The target is a putative transcriptional regulator of the PadR family, from Bacillota.

Target sequence: MARSTQMLKGILEGCILKIISKNETYGYEICEKLIEFGFEEVTEGSVYPILIRLEKKRLLHSLMKPSPLGPMRKYYYLTNEGKDELSEFITTWYNIKKNVENVLEG

Starting nanobody, numbered sequentially along the chain: EVKLVESGGGLVQPGGSLRLSCAASGFTDDINHMGWYRQTPGKQRDLVADINDNGIAIYGDSVKGRFTISRDNTKNTVYLQMNSLKPEDTAVYYCAAFLWDQFENAYWGQGTQVTVSS

The two are predicted to dock like this:
């Protein structure tokens, strides 16, 4: 099992929230964007359960719309709660990043 | 067998009202979204209104303020109250249901005709 996958368990939700915050988007496109950012082990099997969970938490809502590729797709949008969650994630991430880098560089 | 059955369509004069209903049956899993879409000949289906299982609703721009979607989760039924109807609201209205794990495809009803004409 790749070690980077285990380190990603707690942060992928925040990355997905950030991607959604920039533009309306749907599950397949989110996967493509994560791979373009360098998350090479990301699959639809990784992303879709997270989207379901985030919507059940009311951090997202969705609307069925035609996609550029033709089929109707579930497009995701942040709720106000989702915007707050993203803001907290960003703050928490940079604090964690700083602390981990201090330990590793020591 | 899963089914969506629309009712309440018909002929109405401009400025009138109609109420559409759509009853879902045969579903074993919870329904994430129910909604109404409309289509005129030669055009794509357009969103009219969509409502999730928590009652959060989204409306198409052309119907905001005139149409109200509501949902009864105990009956798996979605309603569309259409007020101040205009001739441009004339279309076939389709009920749609999306399960939580459906990202592209819905279950669709057969449609009900709404005609707004003097």
């Amino acid at each position: 099992m790749a070690r980077s996958t285990q380190m990603l368990k707690g942060i992928l939700e925040g990355c997905i929230l950030k991607i959604i915050s920039k533009n309306e988007t749907y599950g397949y496109e989110i996967c493509e964007k994560l791979i373009e950012f360098g998350f090479e082990e990301v699959t639809e099997g990784s992303v879709y359960p997270i989207l379901i969970r985030l919507e059940k938490k009311r951090l997202l809502h969705s609307l069925m719309k035609p996609s550029p590729l033709g089929p109707m797709r579930k497009y995701y949008y942040l709720t106000n709660e989702g915007k707050d969650e993203l803001s907290e994630f960003i703050t928490t991430w940079y604090n964690i990043k700083k602390n981990v880098e201090n330990v590793l560089e020591g | 067998e899963v089914k969506l059955v629309e009712s309440g369509g018909g002929l109405v004069q401009p400025g009138g009202s109609l109420r559409l209903s759509c009853a879902a049956s045969g579903f074993t899993d919870d329904i994430n979204h129910m909604g109404w879409y409309r289509q005129t000949p030669g055009k794509q289906r357009d969103l009219v209104a969509d409502i999730n299982d928590n009652g959060i609703a989204i409306y198409g721009d052309s119907v905001k303020g005139r149409f109200t979607i509501s949902r009864d989760n105990t009956k798996n039924t979605v309603y569309l109250q259409m007020n101040s109807l205009k001739p441009e609201d004339t279309a076939v209205y389709y009920c749609a249901a999306f399960l939580w794990d459906q990202f592209e495809n819905a279950y669709w009803g057969q449609g009900t005709q709404v005609t707004v004409s003097s």

Every structure and outcome here comes from computational prediction, not measurement.

## Positions 56 and 100

Problem: Binder Ile56 has no steady target contact, while Trp100 rests on target Glu55 and Lys56. Is a gain, loss or no change predicted from tyrosine in place of both?

Solution: A gain, making this the running best. Tyr56 reaches target His61, and Tyr100 keeps the old contacts while adding a backbone hydrogen bond to target Lys74. Either could contribute.

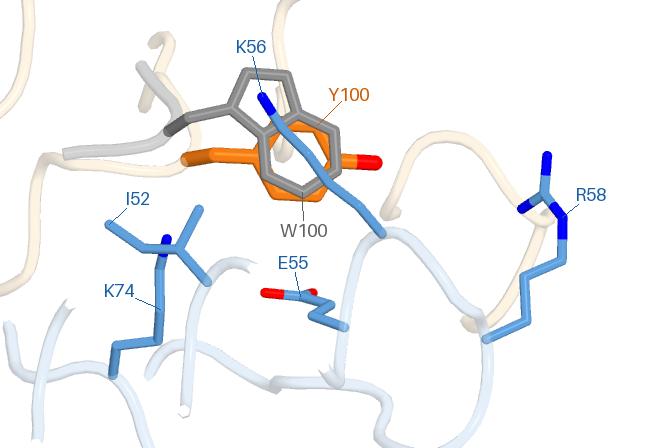
Tyrosine (orange) in place of Trp100 (gray), with target Glu55, Lys56 and Lys74 (blue). The close-ups each come from a single predicted structure, whose polar contacts are dashed; the text follows the consensus of the predictions, so the two can differ.

## Positions 103 and 104

Problem: Binder Phe103 touches target Tyr48 and Ile52 and bonds backbone to backbone with Lys74. Binder Glu104 forms a salt bridge with target Arg73. Do tyrosine in place of Phe103 and isoleucine in place of Glu104 strengthen binding?

Solution: No, predicted binding weakens. The binder shifts and those contacts disappear. Isoleucine cannot pair with arginine's charge, which may be part of the cost.

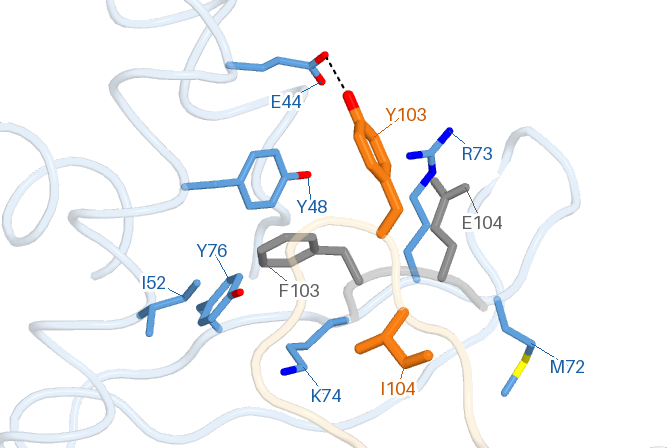
Tyrosine in place of Phe103 and isoleucine in place of Glu104, with target Tyr48, Ile52 and Arg73.

## Acids at 56 and 100

Problem: Binder Tyr56 touches target His61, and Tyr100 meets target Glu55, Lys56 and Lys74. Do aspartate in place of Tyr56 and glutamate in place of Tyr100 favour binding or disfavour it?

Solution: They strongly disfavour predicted binding. No reliable arrangement of the complex emerges, so blaming lost aromatic packing remains a guess.

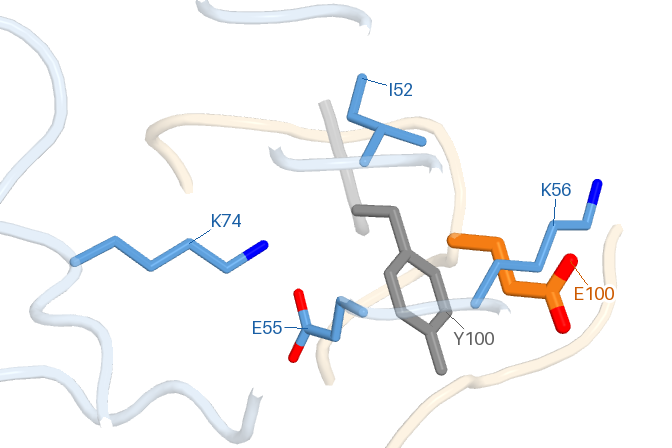
Glutamate in place of Tyr100, with target Glu55, Lys56 and Lys74.

## Positions 33 and 54

Problem: Binder His33 hydrogen-bonds to target Ser62 and touches Leu63 and Met64. Binder Asn54 hydrogen-bonds to target Arg58. How should a design with asparagine in place of His33 and leucine in place of Asn54 rank against the running best?

Solution: Above it in predicted binding, so both carry forward. Asn33 keeps a bond to the target's Ser62 backbone, and Leu54 lies against target Arg58. Binder Asp50 and Asn52 gain hydrogen bonds to the target, suggesting a better fit along its strand.

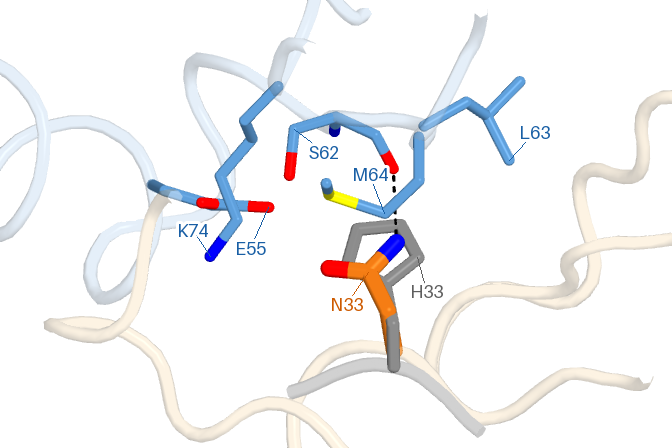
Asparagine in place of His33, with target Ser62, Leu63 and Met64.

## Positions 54 and 58

Problem: Binder Leu54 touches target Arg58, and Ile58 touches target Leu63 and Lys65. Do isoleucine in place of Leu54 and leucine in place of Ile58 impair binding?

Solution: No, predicted binding is about the same, and the running best stands. The contacts persist and Ile54 adds target His61, so these similar hydrophobic side chains seem interchangeable here.

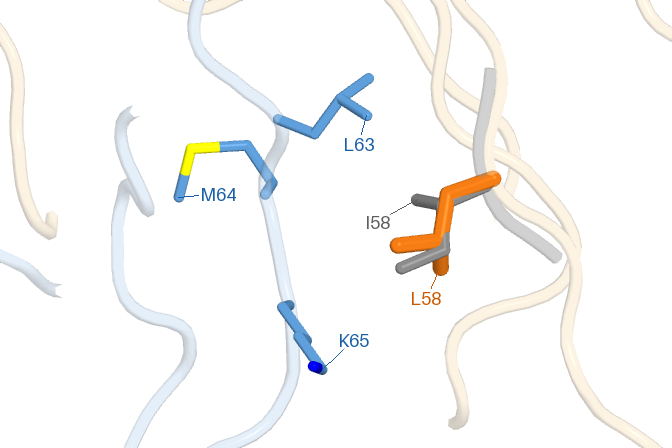
Leucine in place of Ile58, with target Leu63, Met64 and Lys65.

## Positions 57 and 98

Problem: Binder Ala57 grazes target Leu63, and Phe98 rests on target Met64. Gain, loss or no change from threonine in place of Ala57 and tryptophan in place of Phe98?

Solution: Essentially no predicted change, and neither is kept. Thr57 stays peripheral, while Trp98 apparently serves as another ring against target Met64.

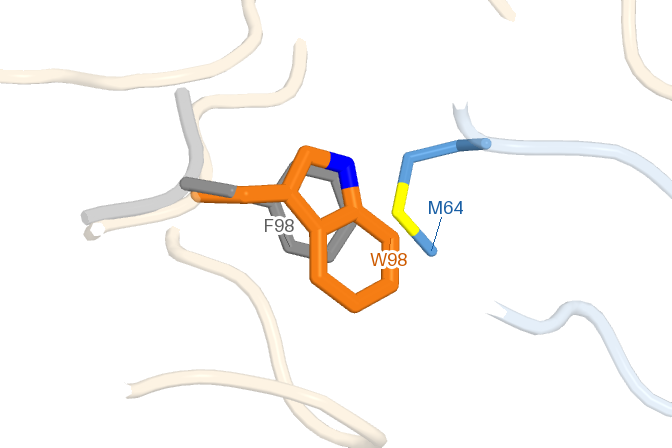
Tryptophan in place of Phe98, with target Met64.

## Positions 58 and 100

Problem: Binder Ile58 contacts target Leu63 and Lys65, and Tyr100 contacts target Glu55, Lys56 and Lys74. Do valine in place of Ile58 and glutamine in place of Tyr100 strengthen binding?

Solution: No, predicted binding is far weaker. Val58 loses target Lys65, Gln100 only skims the surface, and binder residues 99, 100 and 102 lose backbone bonds to target Lys74. The ring may have braced this loop.

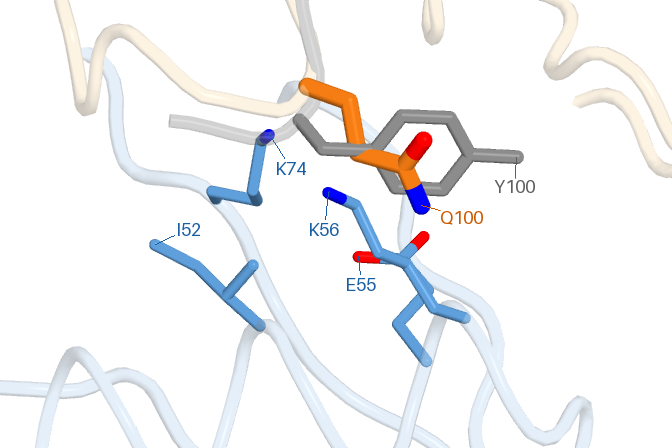
Glutamine in place of Tyr100, with target Ile52, Lys56 and Lys74.

## Positions 50 and 102

Problem: Binder Asp50 touches target Met64 and hydrogen-bonds to its backbone, while Gln102's backbone bonds to target Lys74. Do leucine in place of Asp50 and tyrosine in place of Gln102 favour binding or disfavour it?

Solution: They strongly disfavour modelled binding. Leu50 still touches target Met64, but its side chain cannot hydrogen-bond. Tyr102 loses its bond too and meets target Tyr48, perhaps displacing binder Phe103, which loses that contact.

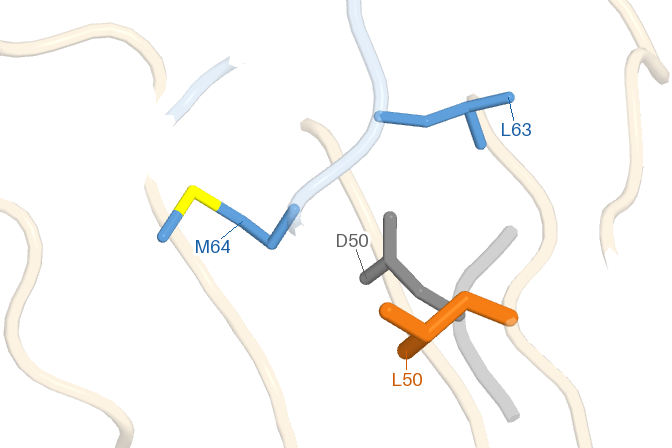
Leucine in place of Asp50, with target Leu63 and Met64.

## Positions 57 and 103

Problem: Binder Ala57 brushes target Leu63, and Phe103 sits against target Tyr48, Ile52 and Lys74. Where should a design with leucine in place of Ala57 and tyrosine in place of Phe103 rank?

Solution: Below the running best in predicted binding. Leu57 remains marginal. Tyr103 leaves target Ile52, touches Tyr76 and bonds to Lys74 and the Gly27 backbone. Binder Tyr100 and Gln102 lose their bonds to target Lys74, suggesting that the hydroxyl repositions the loop.

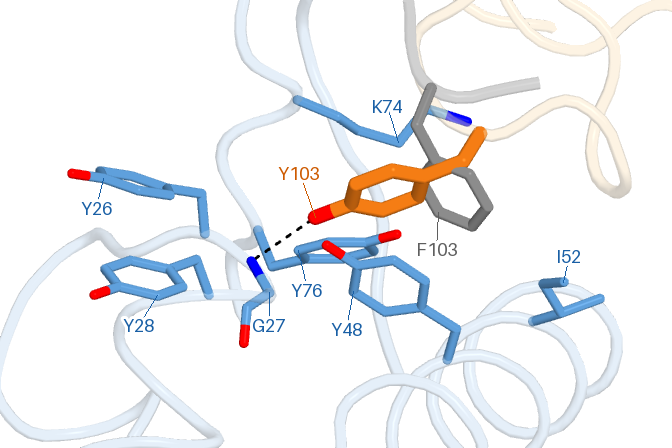
Tyrosine in place of Phe103, with target Gly27, Tyr48, Ile52 and Lys74.

## Positions 100 and 103

Problem: Binder Tyr100 contacts target Glu55, Lys56 and Lys74, and Phe103 contacts target Tyr48, Ile52 and Lys74. Do phenylalanine in place of Tyr100 and methionine in place of Phe103 impair binding?

Solution: Yes, predicted binding suffers. Met103 adds target Tyr76, but both new residues and binder Gln102 let go of target Lys74. Flexible methionine may support the loop less well than a ring.

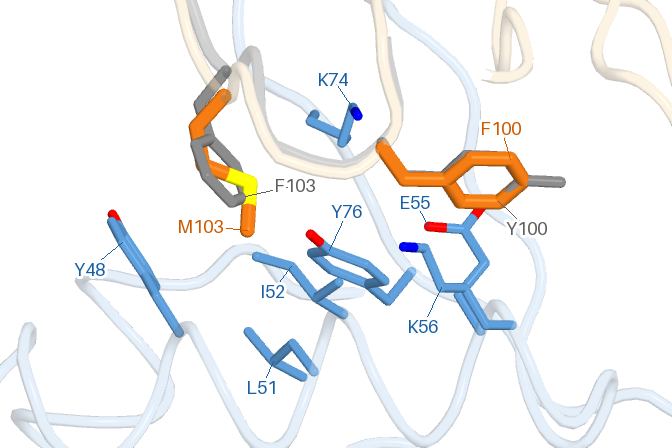
Phenylalanine in place of Tyr100 and methionine in place of Phe103, with target Tyr48, Glu55 and Lys74.

## Positions 33 and 57

Problem: Binder Asn33 bonds to the target's Ser62 backbone and touches Met64, while binder Ala57 grazes target Leu63. Gain, loss or no change from aspartate in place of both?

Solution: A large predicted loss. Asp33 switches to target Leu63 and the Met64 backbone, while Asp57 stays peripheral. Neither finds a salt bridge, so unpaired charge may be the cost.

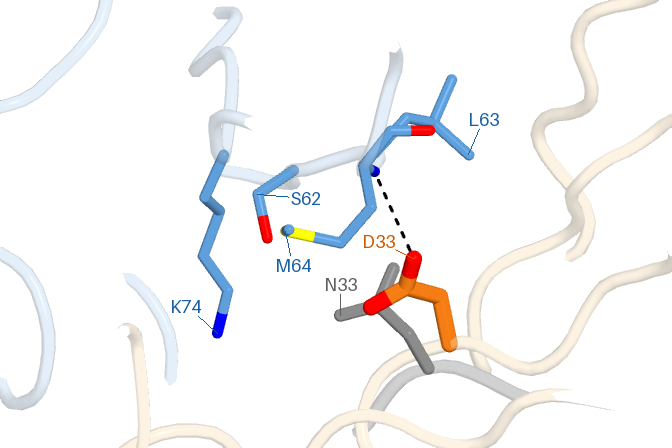
Aspartate in place of Asn33, with target Ser62, Leu63 and Met64.

## Positions 58 and 98

Problem: Binder Ile58 touches target Leu63 and Lys65, and Phe98 touches target Met64. Does tyrosine in place of both strengthen binding?

Solution: Yes, predicted binding strengthens, and this becomes the running best. The old contacts remain and Tyr58 also reaches target Pro66. Rings often stack well on proline, though Tyr98 may contribute too.

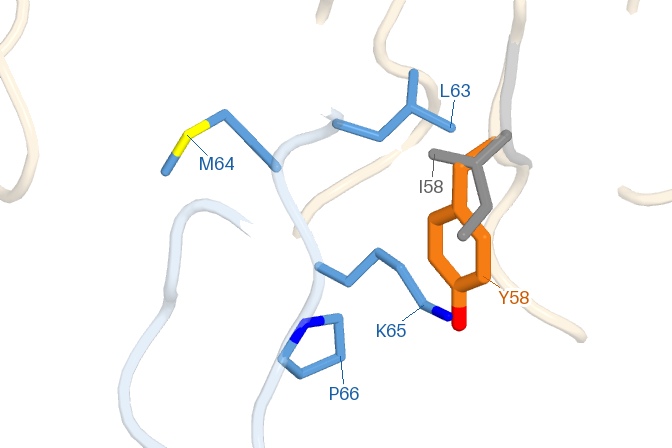
Tyrosine in place of Ile58, with target Leu63, Lys65 and Pro66.

## Positions 54 and 98

Problem: Binder Leu54 lies against target Arg58, and Tyr98 against target Met64. Do asparagine in place of Leu54 and tryptophan in place of Tyr98 favour binding or disfavour it?

Solution: They disfavour predicted binding. Trp98 keeps its contact, while Asn54 trades packing for a hydrogen bond to target Arg58. Covering that arginine may be worth more than a bond that water could also supply.

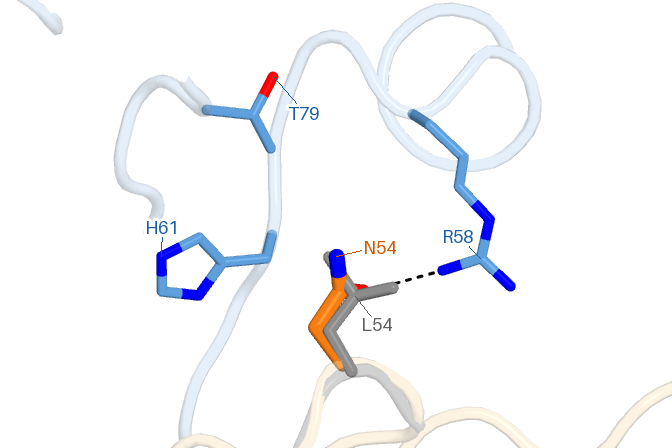
Asparagine in place of Leu54, with target Arg58 and His61.

## Positions 33 and 100

Problem: Binder Asn33 engages target Ser62 and Met64, and Tyr100 engages target Glu55, Lys56 and Lys74. Where should a design with leucine in place of Asn33 and phenylalanine in place of Tyr100 rank?

Solution: About level in predicted binding, so the running best stays. Leu33 exchanges the bond to target Ser62 for contact with Leu63. Phe100 preserves tyrosine's contacts, suggesting that the hydroxyl is dispensable.

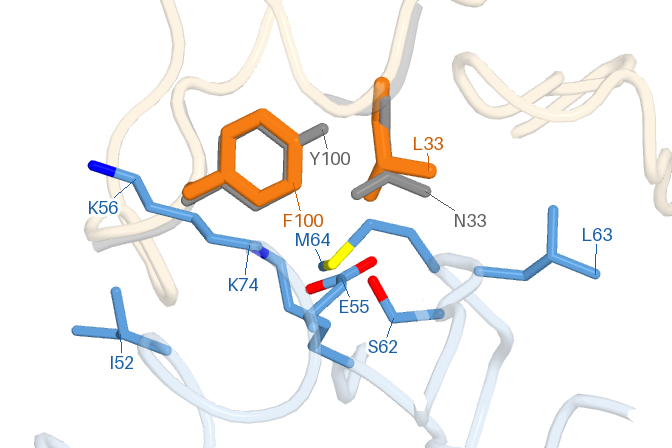
Leucine in place of Asn33 and phenylalanine in place of Tyr100, with target Glu55, Leu63 and Lys74.

## Positions 51 and 58

Problem: Binder Ile51 skims target Leu63, while Tyr58 covers target Leu63, Lys65 and Pro66. Do tyrosine in place of Ile51 and aspartate in place of Tyr58 impair binding?

Solution: Yes, computed binding weakens. Tyr51 finds no lasting contact. Asp58 forms a salt bridge with target Lys65, which apparently cannot replace the ring's broad packing.

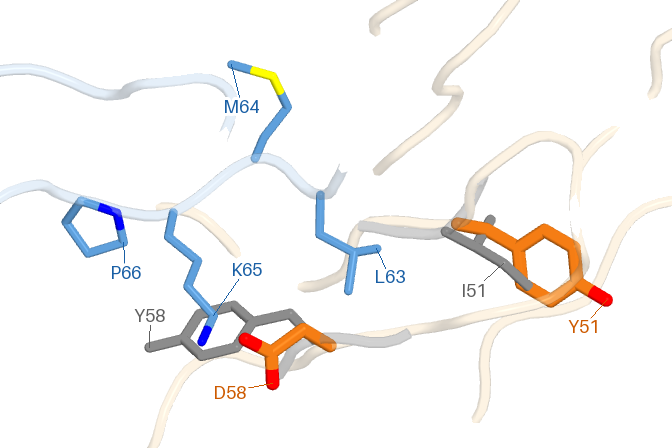
Tyrosine in place of Ile51 and aspartate in place of Tyr58, with target Leu63, Lys65 and Pro66.

## Positions 56 and 101

Problem: Binder Tyr56 rests on target His61 and Leu63, and Asp101 on target Ile52. Gain, loss or no change from leucine in place of Tyr56 and isoleucine in place of Asp101?

Solution: A predicted loss. Leu56 keeps only target His61, Ile101 hardly reaches target Ile52, and binder residues 99, 100 and 102 lose backbone bonds to target Lys74. Aspartate may help shape that loop.

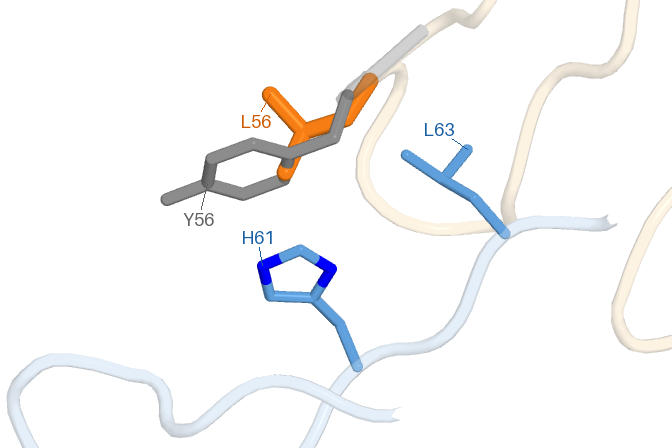
Leucine in place of Tyr56, with target His61 and Leu63.

## Positions 56 and 98

Problem: Binder Tyr56 touches target His61 and Leu63, and Tyr98 touches target Met64. Do aspartate in place of Tyr56 and leucine in place of Tyr98 strengthen binding?

Solution: No, predicted binding is much weaker. The binder shifts, with Asp56 pairing with target Arg58 and Leu98 meeting target Ser62 through Met64 and Lys74. Contacts elsewhere break, suggesting that one or both rings helped seat the binder.

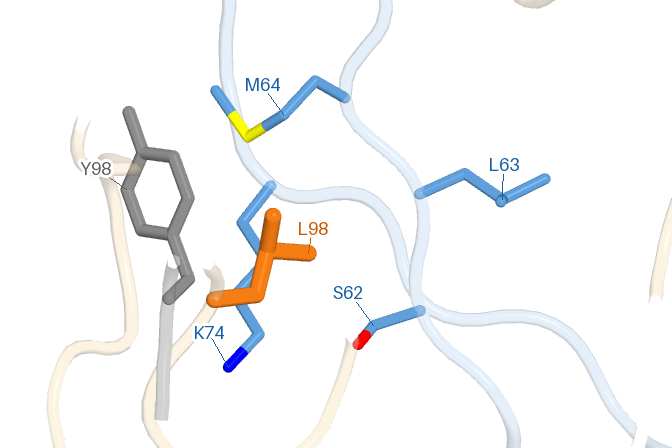
Leucine in place of Tyr98, with target Ser62, Leu63, Met64 and Lys74.

## What the target wants

The overall best design carries Asn33, Leu54, Tyr56, Tyr58, Tyr98 and Tyr100 and is predicted to bind far better than the start: EVKLVESGGGLVQPGGSLRLSCAASGFTDDINNMGWYRQTPGKQRDLVADINDLGYAYYGDSVKGRFTISRDNTKNTVYLQMNSLKPEDTAVYYCAAYLYDQFENAYWGQGTQVTVSS

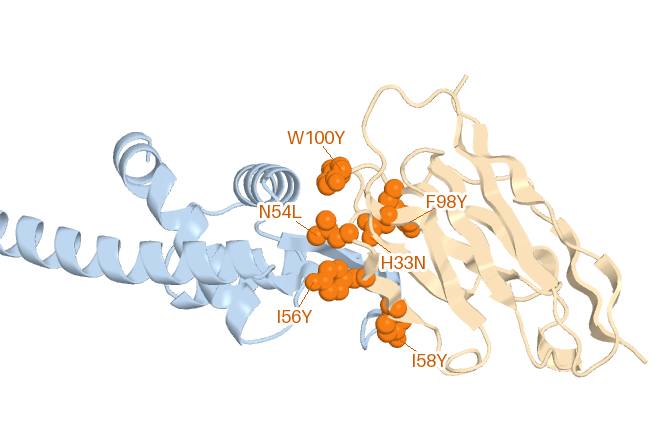
The final complex, with the target pale blue, the binder pale orange and substituted side chains as orange spheres.

The predictions favour aromatic binder residues at 56, 58 and 98 along the target strand from His61 to Pro66, and leucine or isoleucine at 54 against target Arg58. They also favour keeping binder Asp50 bonded to that strand, with uncharged asparagine or leucine at 33.

Against the target helix, they favour tyrosine or phenylalanine at binder position 100 and phenylalanine at 103, in a loop whose backbone bonds to target Lys74 and whose Glu104 pairs with target Arg73.

They disfavour acids at binder positions 33, 56, 58 and 100, glutamine at 100, tyrosine or methionine at 103, and changes that loosen this loop. Because substitutions came in pairs, each single-position preference remains an inference.